The starting design is an 86-residue minibinder that lays two helices against an RGS domain-containing protein from Legionella. The target sequence may be just one domain of that protein.

Target: MCTKNSSCRCGNLEIAIKQDHEQKLKQVFERYFVVELYNFISDAYKVIELKDEHHYSKRMNHLVQEYLLDNSPNSINVKNERLKLEFMSFYDEHIDDLESAKVTLNNKLAQLTRDVQFLAYQNLSHEDYFIKAMEQVDKSNSMKEKNHKSSKCTGCTIL

Starting design: NDFDENDPNTPAGRRKRERKYRRQLRISLVRSKERLRSIQKFFRRKMAQPADSGDDKREHRDIRAAFLAQAKQLRDIIARIKRLLA

The binder's hydrophobic side chains gather around target Tyr32, Phe33 and Pro73, while its polar ones reach target Glu36, Glu66 and the loop from Asp70 to Asn77. All structures and outcomes here are computed by a structural model, so they are plausible but untested. Each candidate is compared with the working design, the best one so far.

## Candidate 1: Ser28Gly/Phe67Leu

Q: Binder Ser28, in the first helix, hydrogen-bonds to the backbone of target Asn71. Phe67, in the second, rests against target Phe33. What happens when both shrink?

A: The candidate ranks far lower and is dropped. The model finds no reliable placement for it. Glycine removes a hydroxyl and tends to weaken helices, while leucine gives up an aromatic face; either or both could be responsible.

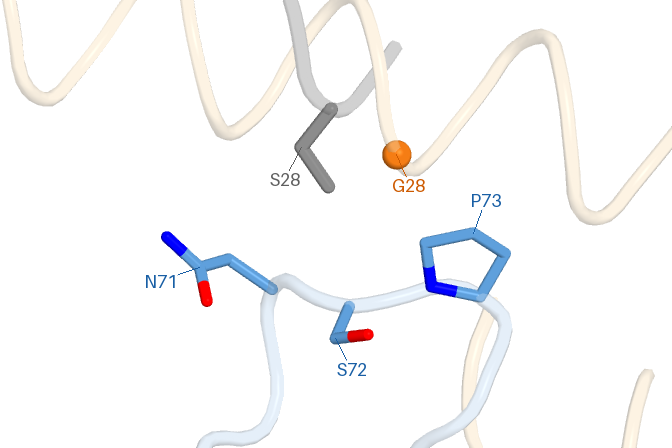
Ser28Gly beside target Asn71, Ser72 and Pro73, with the old side chain gray, the new one orange and target residues blue. Dashes in these pictures mark polar contacts in a single prediction; the text follows the consensus of the predictions, so the two can differ.

## Candidate 2: Gln73Lys

Q: In the binder's second helix, Gln73 hydrogen-bonds to target Asn77 and the backbone of Ser75. How does a positive charge fare here?

A: It brings a predicted gain, and this becomes the working design. Lys73 keeps the bond to Ser75 and, in place of the one to Asn77, forms a salt bridge with target Glu36. Binder Gln70 also picks up a hydrogen bond to Glu36. Complementing that acidic side chain probably explains the gain.

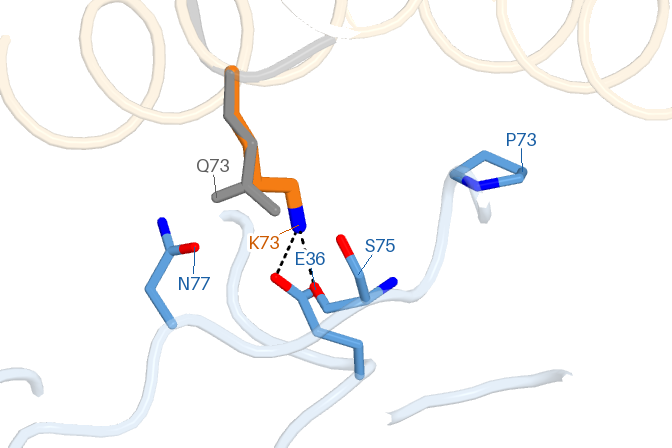
Gln73Lys with target Glu36, Pro73, Ser75 and Asn77.

## Candidate 3: Ile63Tyr/Ala66Trp

Q: Ile63, in the binder's second helix, lies against target Arg31, Tyr32 and Phe33, and nearby Ala66 meets Tyr32. What do large aromatics do in these places?

A: The pair ranks lower and is set aside. The binder adopts a different pose, with Trp66 against target Pro73 and Tyr63 making no lasting contact. The rings together may be too bulky for the original fit.

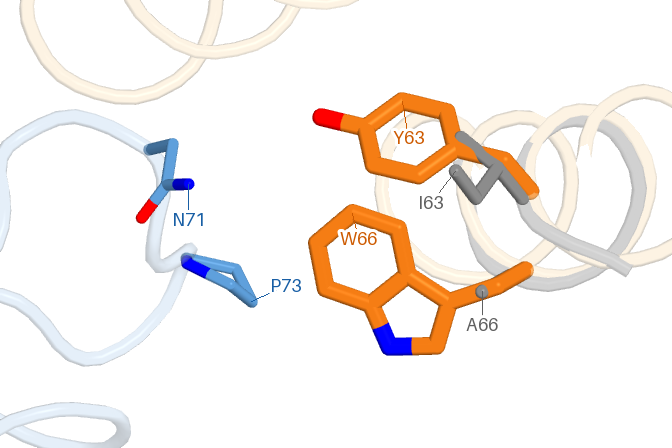
Ile63Tyr/Ala66Trp with target Asn71 and Pro73, the old binder laid onto the new pose.

## Candidate 4: Leu74Phe

Q: Binder Leu74, in the second helix, sits against target Pro73. How does phenylalanine compare?

A: The result is a predicted loss, so leucine stays. Phe74 still meets Pro73, and binder Gln70 gains a hydrogen bond to the backbone of target Phe33. These contacts do not explain the loss, though the rigid ring may fit less comfortably than leucine.

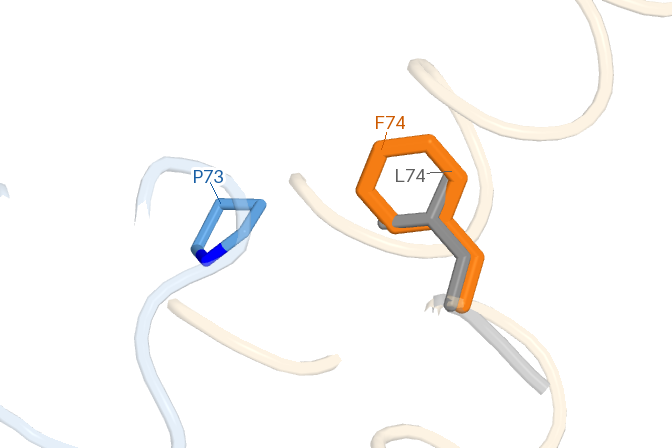
Leu74Phe next to target Pro73.

## Candidate 5: Lys46Leu/Gln70Lys

Q: Lys46, in the binder's first helix, sits near the likewise positive target Arg31. Binder Gln70 touches target Phe33 and hydrogen-bonds to Glu36. What follows from removing one charge and adding another?

A: This candidate ranks higher and becomes the working design. Leu46 nestles against target Arg31 and Phe33. Lys70 stays on Phe33, forms a salt bridge with Glu36 and hydrogen-bonds to the backbone of Pro73.

Elsewhere, binder Glu59 pairs with target Arg31, binder Arg35 meets target Pro73, and Lys73 bonds to target Asn77. Binder Ser28 loses its bond to Asn71, while Asp62 and Ile63 ease away from target His126 and Arg31, respectively. Relieved repulsion and better charge pairing are both plausible causes, and neither substitution can be credited alone.

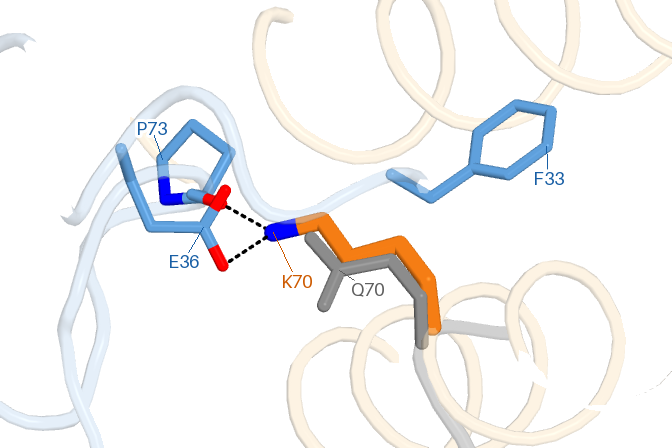
Gln70Lys with target Phe33, Glu36 and Pro73.

## Candidate 6: Leu84Glu

Q: Near the end of the binder's second helix, Leu84 only grazes target Asn71. Does an acid here make a difference?

A: The ranking holds about level, and the working design stays. Glu84 is just as marginal, although binder Ile63 regains contact with target Arg31. Position 84 seems too peripheral to matter much.

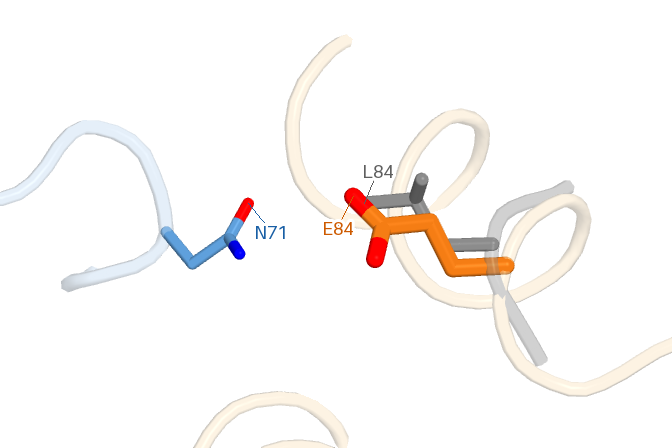
Leu84Glu near target Asn71.

## Candidate 7: Arg80Asn

Q: Binder Arg80, in the second helix, hydrogen-bonds to target Asn71 and the backbone of Asp70. What comes of a shorter, neutral side chain?

A: There is no clear predicted change, so Arg80 remains. Asn80 keeps the bond to Asn71 but not the one to Asp70, which suggests that the latter contributes little.

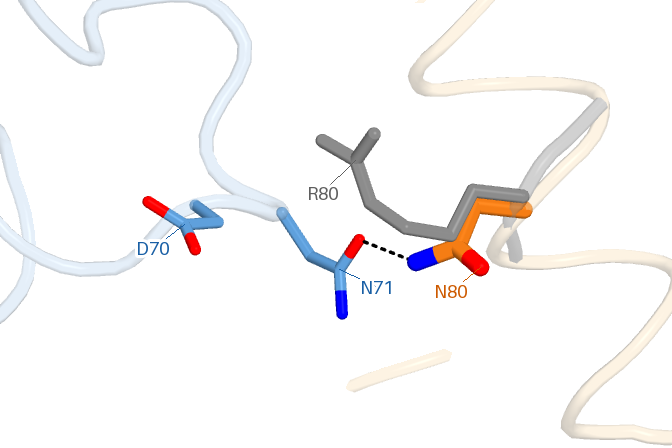
Arg80Asn with target Asp70 and Asn71.

## Candidate 8: Phe42Leu

Q: From the binder's first helix, Phe42 leans on target Arg31 and Phe33. Does its ring matter?

A: Leucine ranks about the same and is not adopted. Leu42 touches only Phe33, and binder Leu46 loses its own contact with that residue. A smaller hydrophobic side chain appears sufficient, perhaps because other binder residues still surround Phe33.

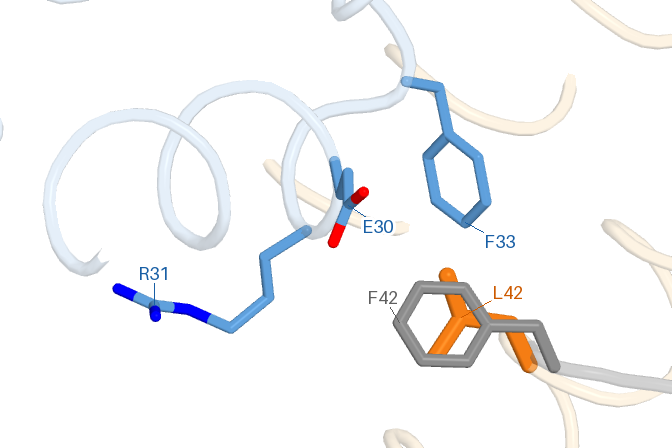
Phe42Leu with target Glu30, Arg31 and Phe33.

## Candidate 9: Phe42Leu/Phe67Tyr

Q: Binder Phe42 contacts target Arg31 and Phe33, and Phe67 meets Phe33 from the other helix. What if leucine at 42 is joined by tyrosine at 67?

A: Neither a gain nor a loss is predicted, and the working design stands. Both new residues lie against target Phe33. Since Phe42Leu alone is neutral, the extra hydroxyl at 67 also seems tolerated, probably because the aromatic ring survives.

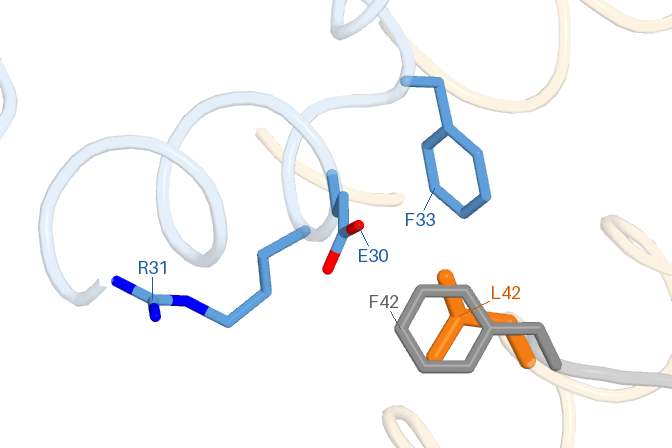
Phe42Leu with target Glu30, Arg31 and Phe33.

## Candidate 10: Ser32Tyr/Ile39Val

Q: In the binder's first helix, Ser32 brushes target Asn71 and Pro73, and Ile39 presses on target Phe33. What happens when the first grows and the second shrinks?

A: A large predicted loss rules this candidate out. The pose changes: binder Tyr32 lies on target Phe33 and hydrogen-bonds to its backbone and to Glu36, while Val39 ends up at target Asn71. Tyrosine may crowd the original site, or valine may loosen the packing around Phe33. New contacts are no guarantee of a better overall fit.

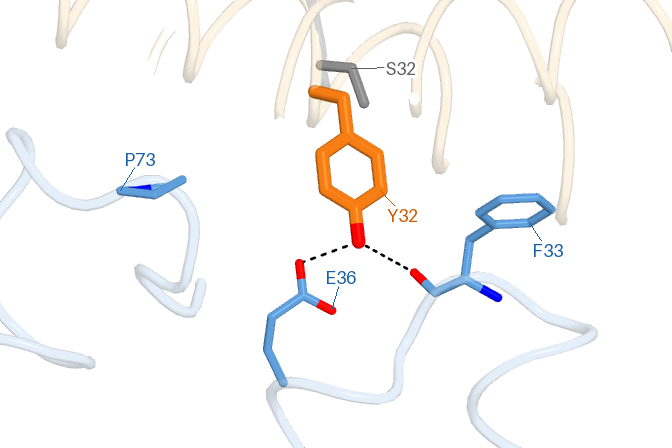
Ser32Tyr with target Phe33, Glu36 and Pro73, the old binder laid onto the new pose.

## Candidate 11: Leu46Phe/Ile63Val

Q: Binder Leu46 touches target Arg31 and Phe33, while Ile63 touches target Tyr32. How does shifting bulk from 63 to 46 turn out?

A: The two designs rank about evenly, so nothing is carried forward. Phe46 keeps contact with target Arg31 but not Phe33, and Val63 meets both Arg31 and Tyr32. This patch seems to accept some reshuffling of hydrophobic side chains.

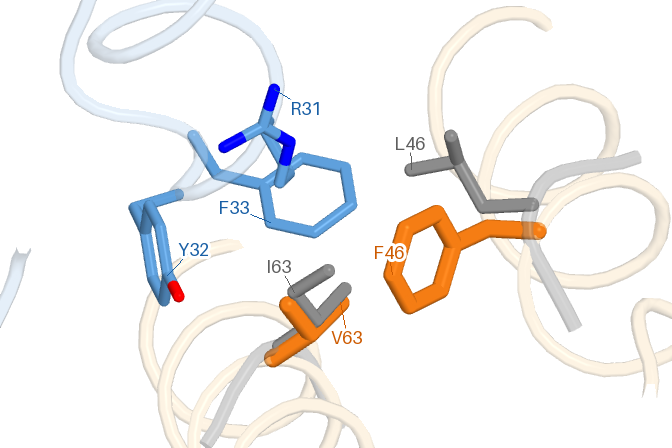
Leu46Phe/Ile63Val with target Arg31, Tyr32 and Phe33.

## Candidate 12: Ser32Val/Asp62Val

Q: Binder Ser32 lies just within reach of target Asn71 and Pro73, and Asp62, in the second helix, skims target Tyr32 and His126. What does valine do at both positions?

A: The ranking scarcely moves, and both original residues stay. Val32 settles against target Pro73, and Val62 against target Tyr32 and His126. Binder Glu59 gains a hydrogen bond to Tyr32, but Lys70 loses its bond to the Pro73 backbone. The added packing may be too peripheral to help, or may be offset by that loss.

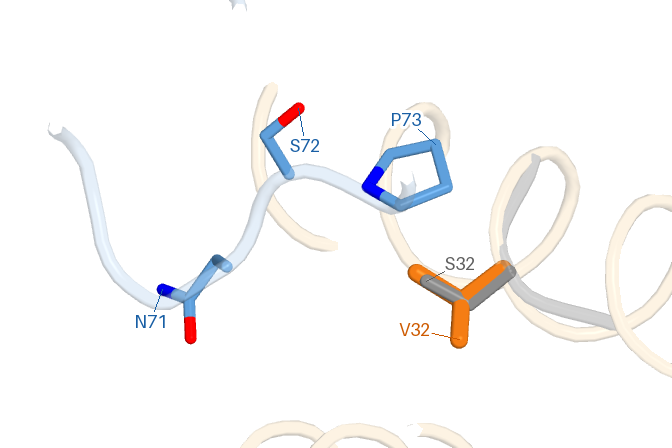
Ser32Val with target Asn71, Ser72 and Pro73.

## Candidate 13: Ile63Val/Ala66Val

Q: Binder Ile63 and Ala66, about a helical turn apart, both contact target Tyr32. How do valines fare there?

A: They rank lower and are discarded. Both still touch Tyr32, and Val63 also reaches target Phe33. Binder Lys70 loses its bond to the Pro73 backbone, but it does so in candidate 12 without penalty, so the contacts explain little. Val63 is tolerated in candidate 11, which casts suspicion on Val66 or the combination. Valine branches close to the backbone and suits a helix less well than alanine.

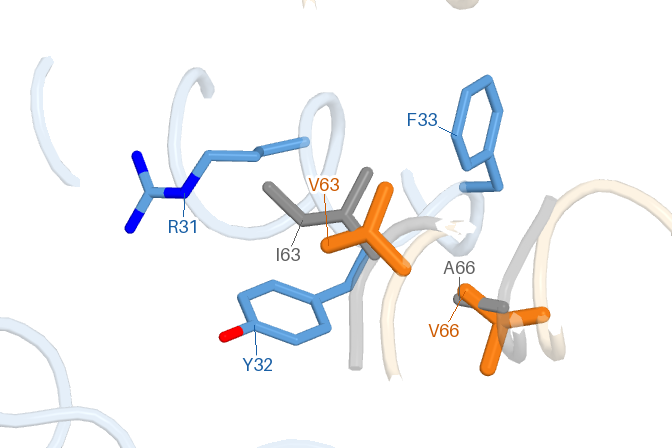
Ile63Val/Ala66Val with target Arg31, Tyr32 and Phe33.

## Candidate 14: Ile63Gln

Q: Binder Ile63 offers target Tyr32 a purely hydrophobic surface. What changes with a polar side chain?

A: The ranking is essentially unchanged, and isoleucine is retained. Gln63 still lies against Tyr32, presumably using its methylene groups. The salt bridge between binder Glu59 and target Arg31 disappears, so it seems dispensable here.

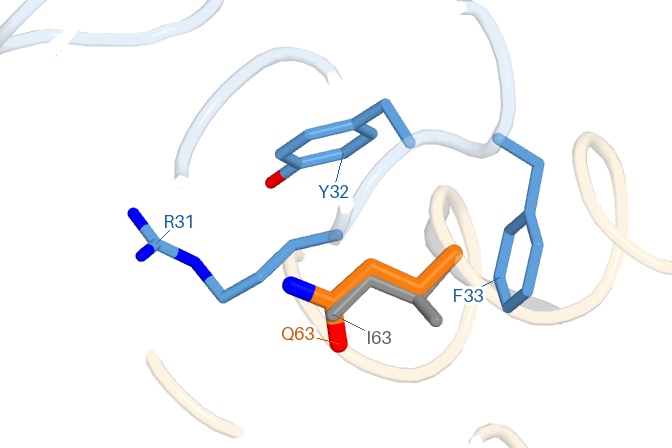
Ile63Gln with target Arg31, Tyr32 and Phe33.

## Candidate 15: Ala66Leu/Leu84Val

Q: Binder Ala66 abuts target Tyr32, and Leu84 hardly reaches target Asn71. What results from enlarging the first and trimming the second?

A: It is roughly a tie, leaving the working design in place. Leu66 spans target Tyr32 and Asn123, while Val84 has no stable contact. Binder Ser28 and Glu59 gain hydrogen bonds to the target's Asn71 backbone and Tyr32, respectively. Ile63 gains contact with target Phe33, and Lys70 loses it. Position 66 apparently has room for leucine, so size alone is unlikely to explain the result with valine.

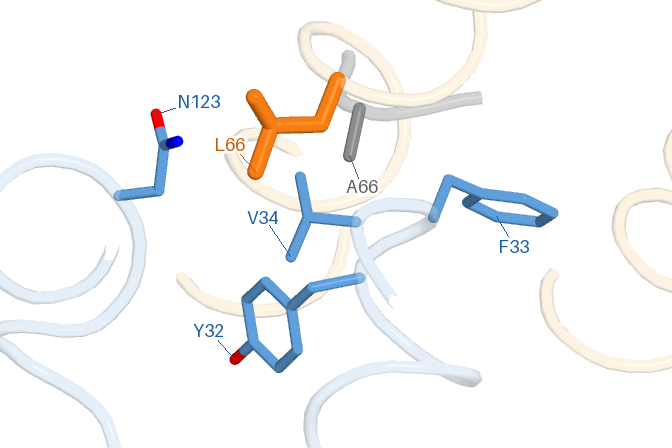
Ala66Leu with target Tyr32, Phe33, Val34 and Asn123.

## What the target wants

The best design overall is candidate 5, which carries Lys46Leu/Gln70Lys/Gln73Lys. It ranks far higher than the start, and its interface is predicted with confidence.

Final design: NDFDENDPNTPAGRRKRERKYRRQLRISLVRSKERLRSIQKFFRRLMAQPADSGDDKREHRDIRAAFLAKAKKLRDIIARIKRLLA

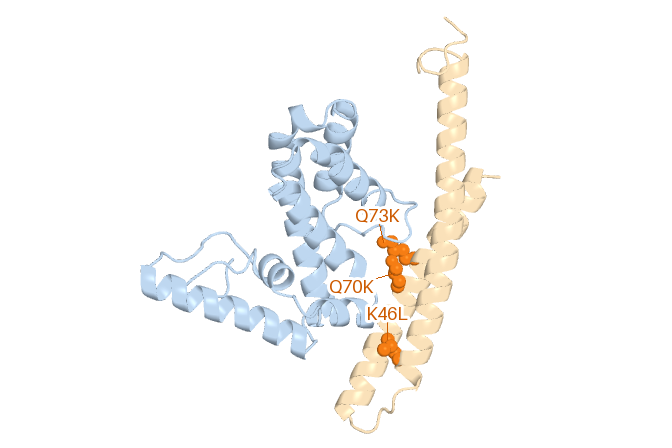
The whole final complex, with the target pale blue, the binder pale orange and the side chains that differ from the start as orange spheres.

The predictions favor a hydrophobic cradle for target Phe33, built from binder Ile39, Phe42, Phe43, Leu46 and Phe67. Leucine is accepted at 42 and tyrosine at 67. Beside the cradle they favor lysines at binder 70 and 73, facing target Glu36 and the loop from Pro73 to Asn77, and an uncharged residue at 46, next to target Arg31. The support for 46 and 70 comes from their joint substitution.

Against target Tyr32, moderately sized side chains fit: isoleucine, valine or glutamine at binder 63, and alanine or leucine at 66. Target Pro73 is better served by leucine than by phenylalanine at binder 74. Binder Arg31 pairs with target Glu66, and Leu25, Ile77 and Ile81 cover target Asn71, though none of these is varied. Binder positions 62, 80 and 84 appear forgiving.

The models argue against Tyr63 with Trp66 and against paired valines at those binder positions. They argue most strongly against Ser28Gly/Phe67Leu and Ser32Tyr/Ile39Val, each of which, alongside another change, trims a side chain that touches target Phe33.